Mutating a minibinder against halobacterial NusA

The target was the probable transcription termination protein NusA from Halobacteria.

Target sequence: MAVTLDDDARQYLATFEEVTGATGIDCVPEERDERDTSSGASAGTDAAHSSGVEHDGGNENTTATGDVESRHSDRLVIVVERGQMGEAIGPEGQTIQQLEDRLGRSIRLVENADDPESFVANAFAPAAVYNVTISENDDTVAYVEVADADRGIAIGSGGRTIETARTLAARHFEIDDIQLI

Starting binder sequence: MSERERREVERAVREAVEALGRSPGYSASMVQYLMNILKGRYEKDPEKHRAFLDAFREARQEVERARR

Folding the sequences together gives this model.
Amino acid sequence: MAVTLDDDARQYLATFEEVTGATGIDCVPEERDERDTSSGASAGTDAAHSSGVEHDGGNENTTATGDVESRHSDRLVIVVERGQMGEAIGPEGQTIQQLEDRLGRSIRLVENADDPESFVANAFAPAAVYNVTISENDDTVAYVEVADADRGIAIGSGGRTIETARTLAARHFEIDDIQLI
Amino acid sequence: MSERERREVERAVREAVEALGRSPGYSASMVQYLMNILKGRYEKDPEKHRAFLDAFREARQEVERARR
């Protein structure tokens, strides 16, 4: 199933392929959980004044000098063609580190798969997933059996890992939800 | 699967994870890469696959705790 890539994703994947030589299938942001809805600045209900006039909140006191991107950044998740994770990571991780430096973003890789069960399991690595069962009653739901000790890793801080897995499963296999069992 | 075979899987997996944990290239991506390689080695036999997952998880947790 082909996915639709927006302009930013196409550019990230072009850079990914240039730096690593591997083929990138998809690229989505994965939200950092440390922000408490950093969008809270807009009093959205106000309406007429979303005045956001806003001085856009330019905080000039950002202390970390080279770390501006981390204040706003989500990690990028890139789906890599089957069998190409080693090329993307490179010896001792040097290639993926070069890519992270070039983009100014942290990157997590998910290996592509032709079947939905393997794809969903790959989206949770390195959590120990014992099995994935797809149920197609009213909605299509993947039930993921994960080791109890790895449920925290499978959920991720603020739910970011399972939410990314849900996003990828919907995009690539039209799966409506994922539940950990 | 015999108990001897199960212990052989567990030892091989633990040794590989511990070697990665000592390497300067340790990272989440390298852990995932090693997991995918070992999965390909054991996934055809359901009992070996389960032993691999459990041993991998345990060894990974020990390495990560030691690196904190």

Every structure and effect described here was predicted, and none rests on a binding measurement.

1. The first mutation was Tyr33 to Leu, in helix 2 of the binder, where the tyrosine lay against target Gly86 and Ile89. Predicted affinity was much higher, and this mutant became the working design. Leucine kept those contacts and added target Met85, while binder Val31 drew back from target Pro126. A compact aliphatic side chain probably fitted this nonpolar helical surface better than a long ring with a polar tip.

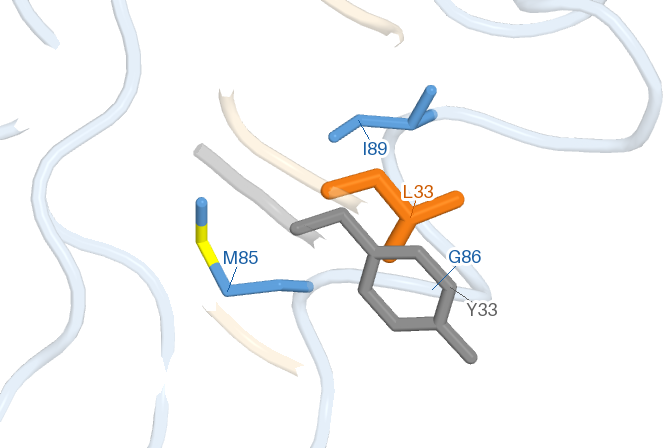
Tyr33 to Leu beside target Met85, Gly86 and Ile89, with the old side chain gray, the new one orange and target residues blue. Each close-up shows one of several predicted models, with close polar atoms joined by dashes; the discussion ignores those that don't recur across predictions.

2. Binder Arg57, in helix 3, rested against target Asp150 and was changed to His. The mutant had much lower predicted affinity, so arginine stayed. Histidine touched target Ala147 instead of Asp150. Being shorter and mostly uncharged, it was probably a poor substitute near an acidic residue.

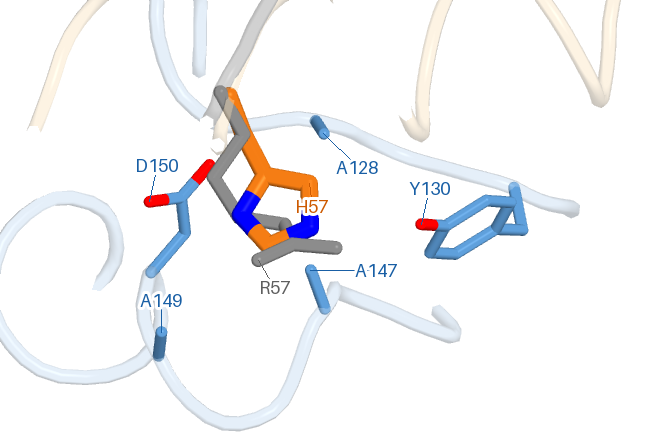
Arg57 to His, with target Tyr130, Ala147 and Asp150.

3. Further along helix 3, binder Gln61 grazed target Ala149 and Asp150; the mutation was Gln61 to Leu. Predicted affinity came out lower, and the mutant was set aside. Leucine only brushed Ala149. Such faint contacts explained little, though a hydrophobic side chain may have been ill suited to an interface edge near a carboxylate.

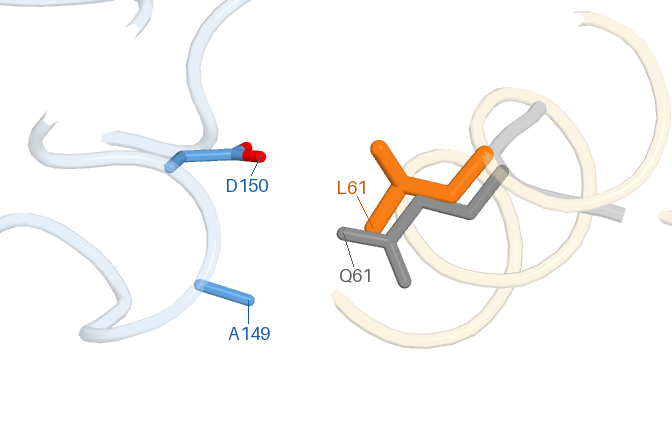
Gln61 to Leu, with target Ala149 and Asp150.

4. Next came Gln32 to Leu in binder helix 2. The glutamine touched target Met85 and Leu109 and hydrogen-bonded to the Leu109 backbone. With leucine, predicted affinity was higher, and the mutation joined the working design. The hydrogen bond was gone, but leucine met Met85, Leu109 and also target Ala125. Covering these nonpolar side chains apparently outweighed the polar link.

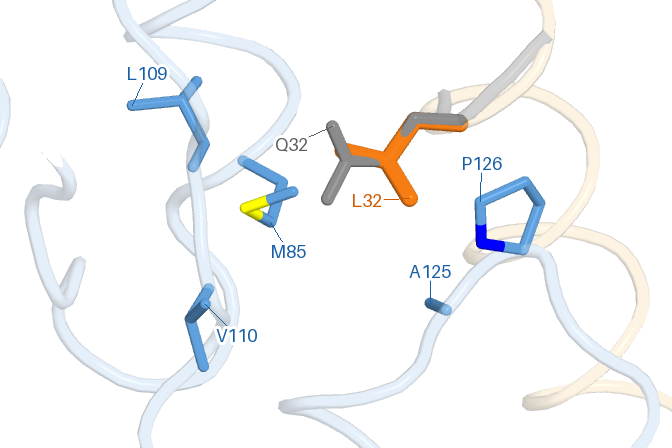
Gln32 to Leu, with target Met85, Leu109 and Ala125.

5. Binder Lys39, in helix 2, formed a salt bridge with target Glu111 and a hydrogen bond with target Asn122. It was mutated to Glu. Predicted affinity was far lower, and lysine was retained. The complex could not be modelled reliably, so no new contacts could be assigned. Reversing the charge beside Glu111 likely turned attraction into repulsion.

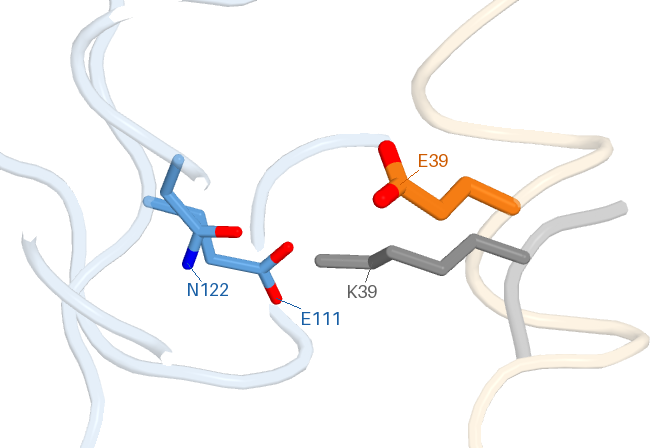
Lys39 to Glu, with target Glu111 and Asn122.

6. Ser29 to His replaced a small residue in binder helix 2 that touched target Ile89. Predicted affinity was essentially unchanged, and the working design kept serine. Histidine reached target Ile96 and hydrogen-bonded to target Glu100. Elsewhere, binder Arg57 picked up target Ala147, and binder Met30 lost target Gly93. There seemed to be room for a ring here, with gains and losses roughly cancelling.

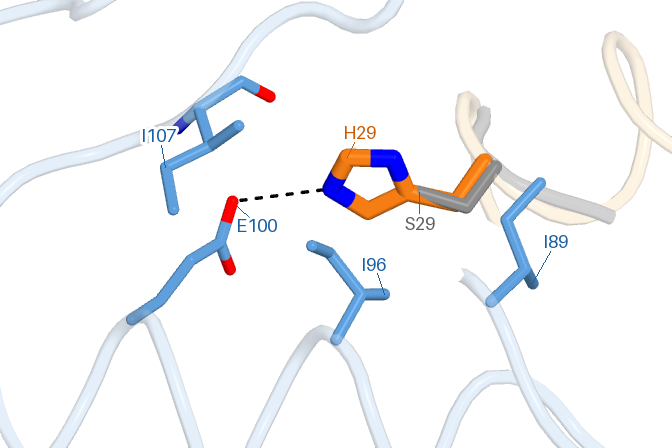
Ser29 to His, with target Ile89, Ile96, Glu100 and Ile107.

7. This mutant combined Gly25 to Phe, Leu33 to Glu, Arg50 to Lys and Leu53 to Tyr. Gly25, in a binder loop, skimmed target Glu92, and Leu33 covered target Met85, Gly86 and Ile89. In helix 3, Arg50 and Leu53 both met target Tyr130, with Leu53 also against target Ala128. Together the mutations gave much lower predicted affinity, and none was kept. No dependable binding geometry emerged. A charge on the nonpolar patch under position 33 was a plausible cause, but the mutations were not tested separately.

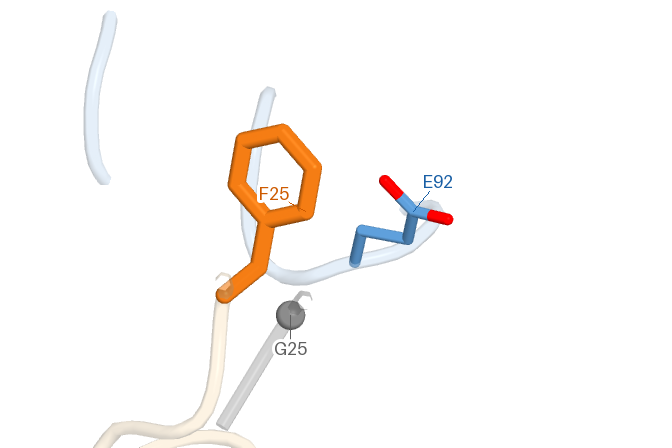
Gly25 to Phe near target Glu92, with the mutant laid onto the earlier design's pose.

8. Binder helix 2 received Val31 to Leu, Leu32 to Tyr, Met35 to Phe and Asn36 to Tyr. Val31 lightly touched target Pro126, and Met35 leaned on it. Leu32 sat against target Met85, Leu109 and Ala125, while Asn36 touched Met85 and hydrogen-bonded to target Glu111. Predicted affinity was much lower, and the set was discarded. Leu31 had no stable partner, and Tyr32 traded the leucine's contacts for Pro126. Phe35 covered Ala125 and Pro126; Tyr36 met Met85, Glu111 and Ala125 and hydrogen-bonded to the backbone of target Asn122. Binder Leu33 lost target Gly86, and binder Lys39 lost its bond to Asn122. Tyr32 may have been too bulky for the leucine's site, although no mutation could be blamed alone.

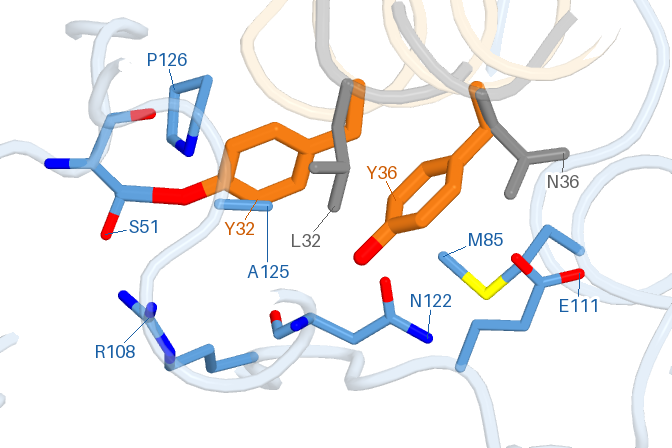
Leu32 to Tyr and Asn36 to Tyr, with target Met85, Glu111, Asn122, Ala125 and Pro126.

9. Gly40 to Ala altered a position in binder helix 2 that had no persistent contact with the target. Predicted affinity hardly moved, and glycine remained. Alanine also stayed clear of the target, though binder Leu32 gained target Pro126 and binder Arg57 gained target Ala128. Alanine generally favors helices more than glycine does, but no benefit showed here.

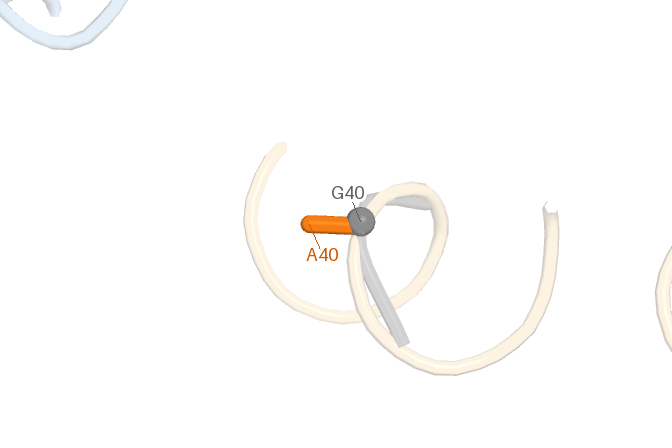
Gly40 to Ala, with no target residue close enough to be drawn.

10. Binder Met30, in helix 2, lay along target loop residues Glu92 and Gly93 and was replaced by Tyr. The result was lower predicted affinity, so methionine was kept. Tyrosine touched Glu92 and hydrogen-bonded to its backbone, and binder Arg57 gained target Ala128. However, binder Leu32 lost target Leu109, and binder Leu33 lost target Gly86. The rigid ring may have nudged the helix away from its hydrophobic seat.

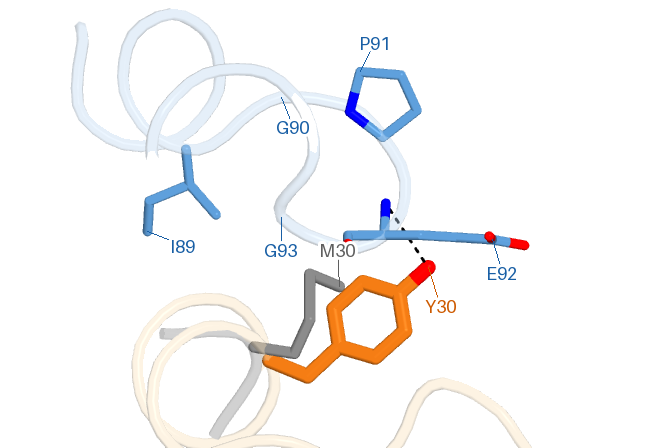
Met30 to Tyr, with target Pro91, Glu92 and Gly93.

11. Met35 to Phe was then tried alone, at the helix 2 position that faced target Pro126. Predicted affinity stayed about level, and the working design was left as it was. Phenylalanine spanned target Ala125 and Pro126, while binder Met30 lost target Gly93. Aromatic rings often stack well on proline, which may explain why this one was tolerated.

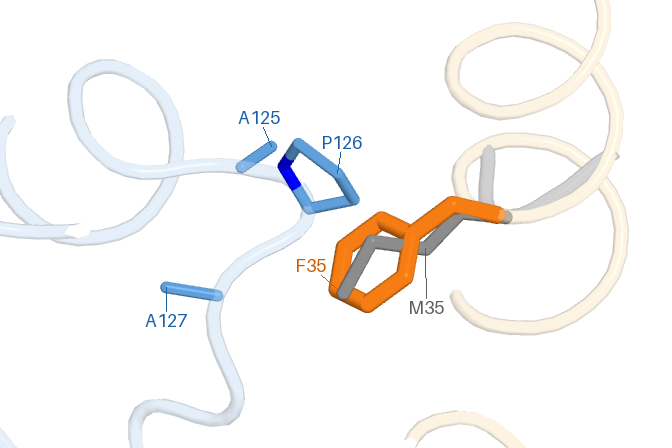
Met35 to Phe, with target Ala125, Pro126 and Ala127.

12. The same binder methionine, still against target Pro126, was changed to Leu. For this mutant, predicted affinity was far lower, and it was dropped. Leucine also touched Pro126, so the contacts did not account for the result. Its branched shape may have fitted less well than a flexible methionine or a flat phenylalanine.

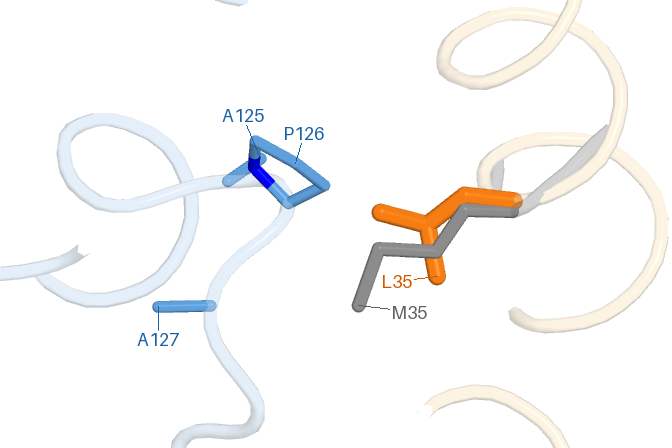
Met35 to Leu, with target Ala125, Pro126 and Ala127.

13. Leu32 to Glu, Leu33 to Ile, Arg50 to Leu and Asp54 to Thr were made together. The binder's leucines in helix 2 covered target Met85, Gly86, Ile89, Leu109 and Ala125 between them. In helix 3, Arg50 and Asp54 lay against target Tyr130, to which Asp54 hydrogen-bonded. Predicted affinity was much lower, and the working design stood. The binder could not be placed with any certainty. Charge at a nonpolar site and disruption around Tyr130 could both have contributed.

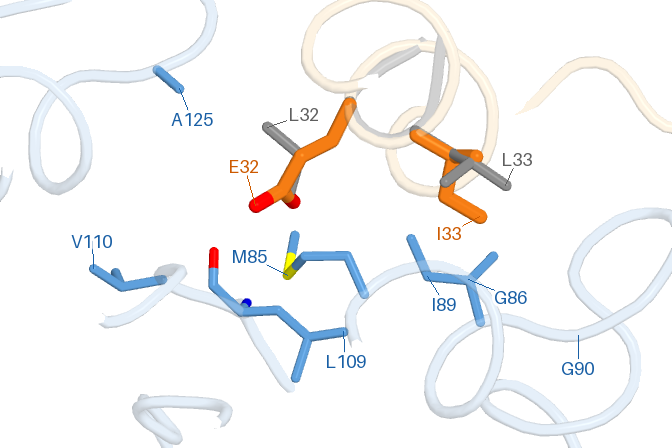
Leu32 to Glu and Leu33 to Ile near target Met85, Ile89, Leu109 and Ala125, with the mutant laid onto the earlier design's pose.

14. Another combination comprised Gly25 to Ala in the binder loop and Ser29 to His, Met35 to Phe and Asn36 to Phe in helix 2. Gly25 grazed target Glu92, Ser29 touched target Ile89, and Met35 touched target Pro126. Asn36 met target Met85 and hydrogen-bonded to target Glu111. Predicted affinity was higher, and the whole set entered the working design. Ala25 settled against Glu92. His29 contacted Ile89 and target Ile96 and hydrogen-bonded to the backbone of target Ile107. Phe35 covered target Ala125 and Pro126, and Phe36 spread across Met85, Glu111, Ala125 and target Asn122. Binder Arg57 gained target Ala147, while binder Met30 lost target Gly93, and binder Lys39 and Arg60 lost their hydrogen bonds to Asn122 and the Pro126 backbone, respectively. Since His29 and Phe35 had each been neutral alone, the gain may have come from Ala25, Phe36 or the combination, perhaps through broader packing.

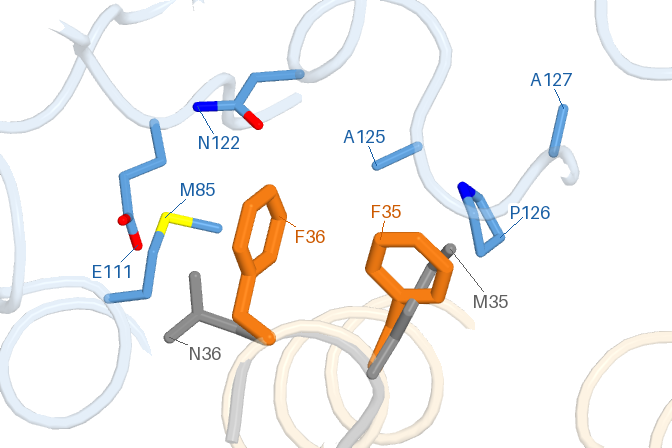
Asn36 to Phe and Met35 to Phe, with target Met85, Glu111, Asn122, Ala125 and Pro126.

15. The next mutant carried Phe35 to Tyr, Lys39 to Leu, Arg50 to Lys and Arg60 to Pro. In binder helix 2, Phe35 lay over target Ala125 and Pro126, and Lys39 now only brushed target Asn122. In helix 3, Arg50 touched target Tyr130, and Arg60 formed a salt bridge with target Asp150. Much lower predicted affinity ruled the set out. The modelled arrangement was too uncertain to interpret. Proline would have removed the salt bridge and could have distorted helix 3, but its effect was not isolated.

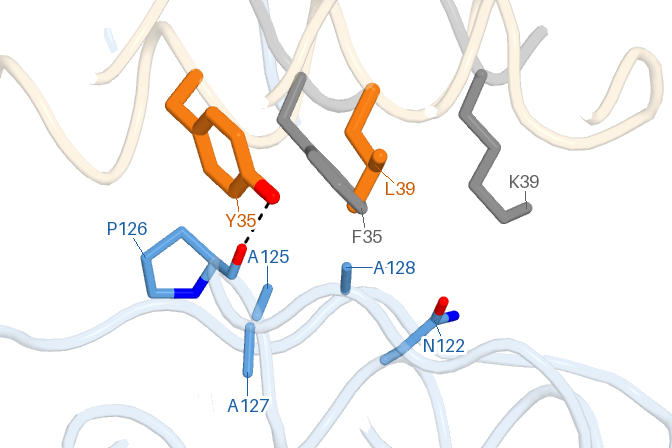
Phe35 to Tyr and Lys39 to Leu near target Asn122, Ala125 and Pro126, with the mutant laid onto the earlier design's pose.

16. Binder Val31, in helix 2 and again in contact with target Pro126, was mutated to Met. There was no appreciable change in predicted affinity, and valine was retained. Methionine found no lasting target contact. Binder Arg60 regained its hydrogen bond to the Pro126 backbone, while binder Arg57 lost target Ala147. Position 31 therefore appeared peripheral.

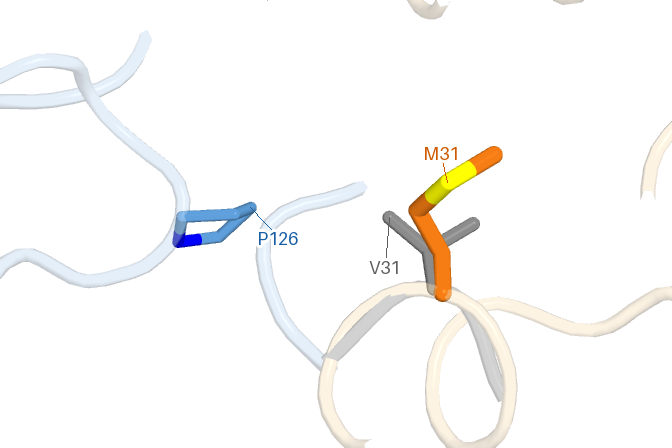
Val31 to Met, with target Pro126.

The best design overall was mutant 14, which carried Gly25 to Ala, Ser29 to His, Gln32 to Leu, Tyr33 to Leu, Met35 to Phe and Asn36 to Phe. Its interface was modelled with confidence, and its predicted affinity was much higher than that of the starting binder.

Final binder sequence: MSERERREVERAVREAVEALGRSPAYSAHMVLLLFFILKGRYEKDPEKHRAFLDAFREARQEVERARR

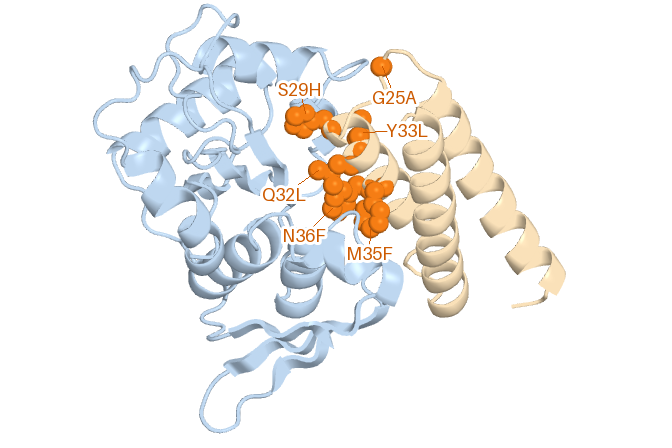
The whole final complex, with the target pale blue, the binder pale orange and side chains that differ from the start as orange spheres.

Against this target, the predictions favored a hydrophobic face on binder helix 2. The clearest gains came from leucine at positions 32 and 33, covering target Met85, Gly86, Ile89, Leu109 and Ala125. Position 35 accepted methionine or phenylalanine over target Pro126. Ala25, His29 and Phe36 extended the interface but were favored only as part of a set, and positions 31 and 40 were indifferent to the mutations tried.

On binder helix 3, the predictions favored arginine at position 57, beside target Asp150. The final model also paired binder Arg60 with Asp150 and gathered binder Arg50, Leu53 and Asp54 around target Tyr130. These were changed only in combinations, all with much lower predicted affinity, so their individual importance remained uncertain.

The predictions argued against glutamate at binder position 39 near target Glu111, and against tyrosine at 30 or 33, leucine at 35 or 61, and histidine at 57. Acidic residues at 32 or 33 and proline at 60 were also suspect, though seen only alongside other mutations. Overall, the predictions favored well-fitted nonpolar side chains at the center, even at the cost of a hydrogen bond, with positive charge kept near target Asp150.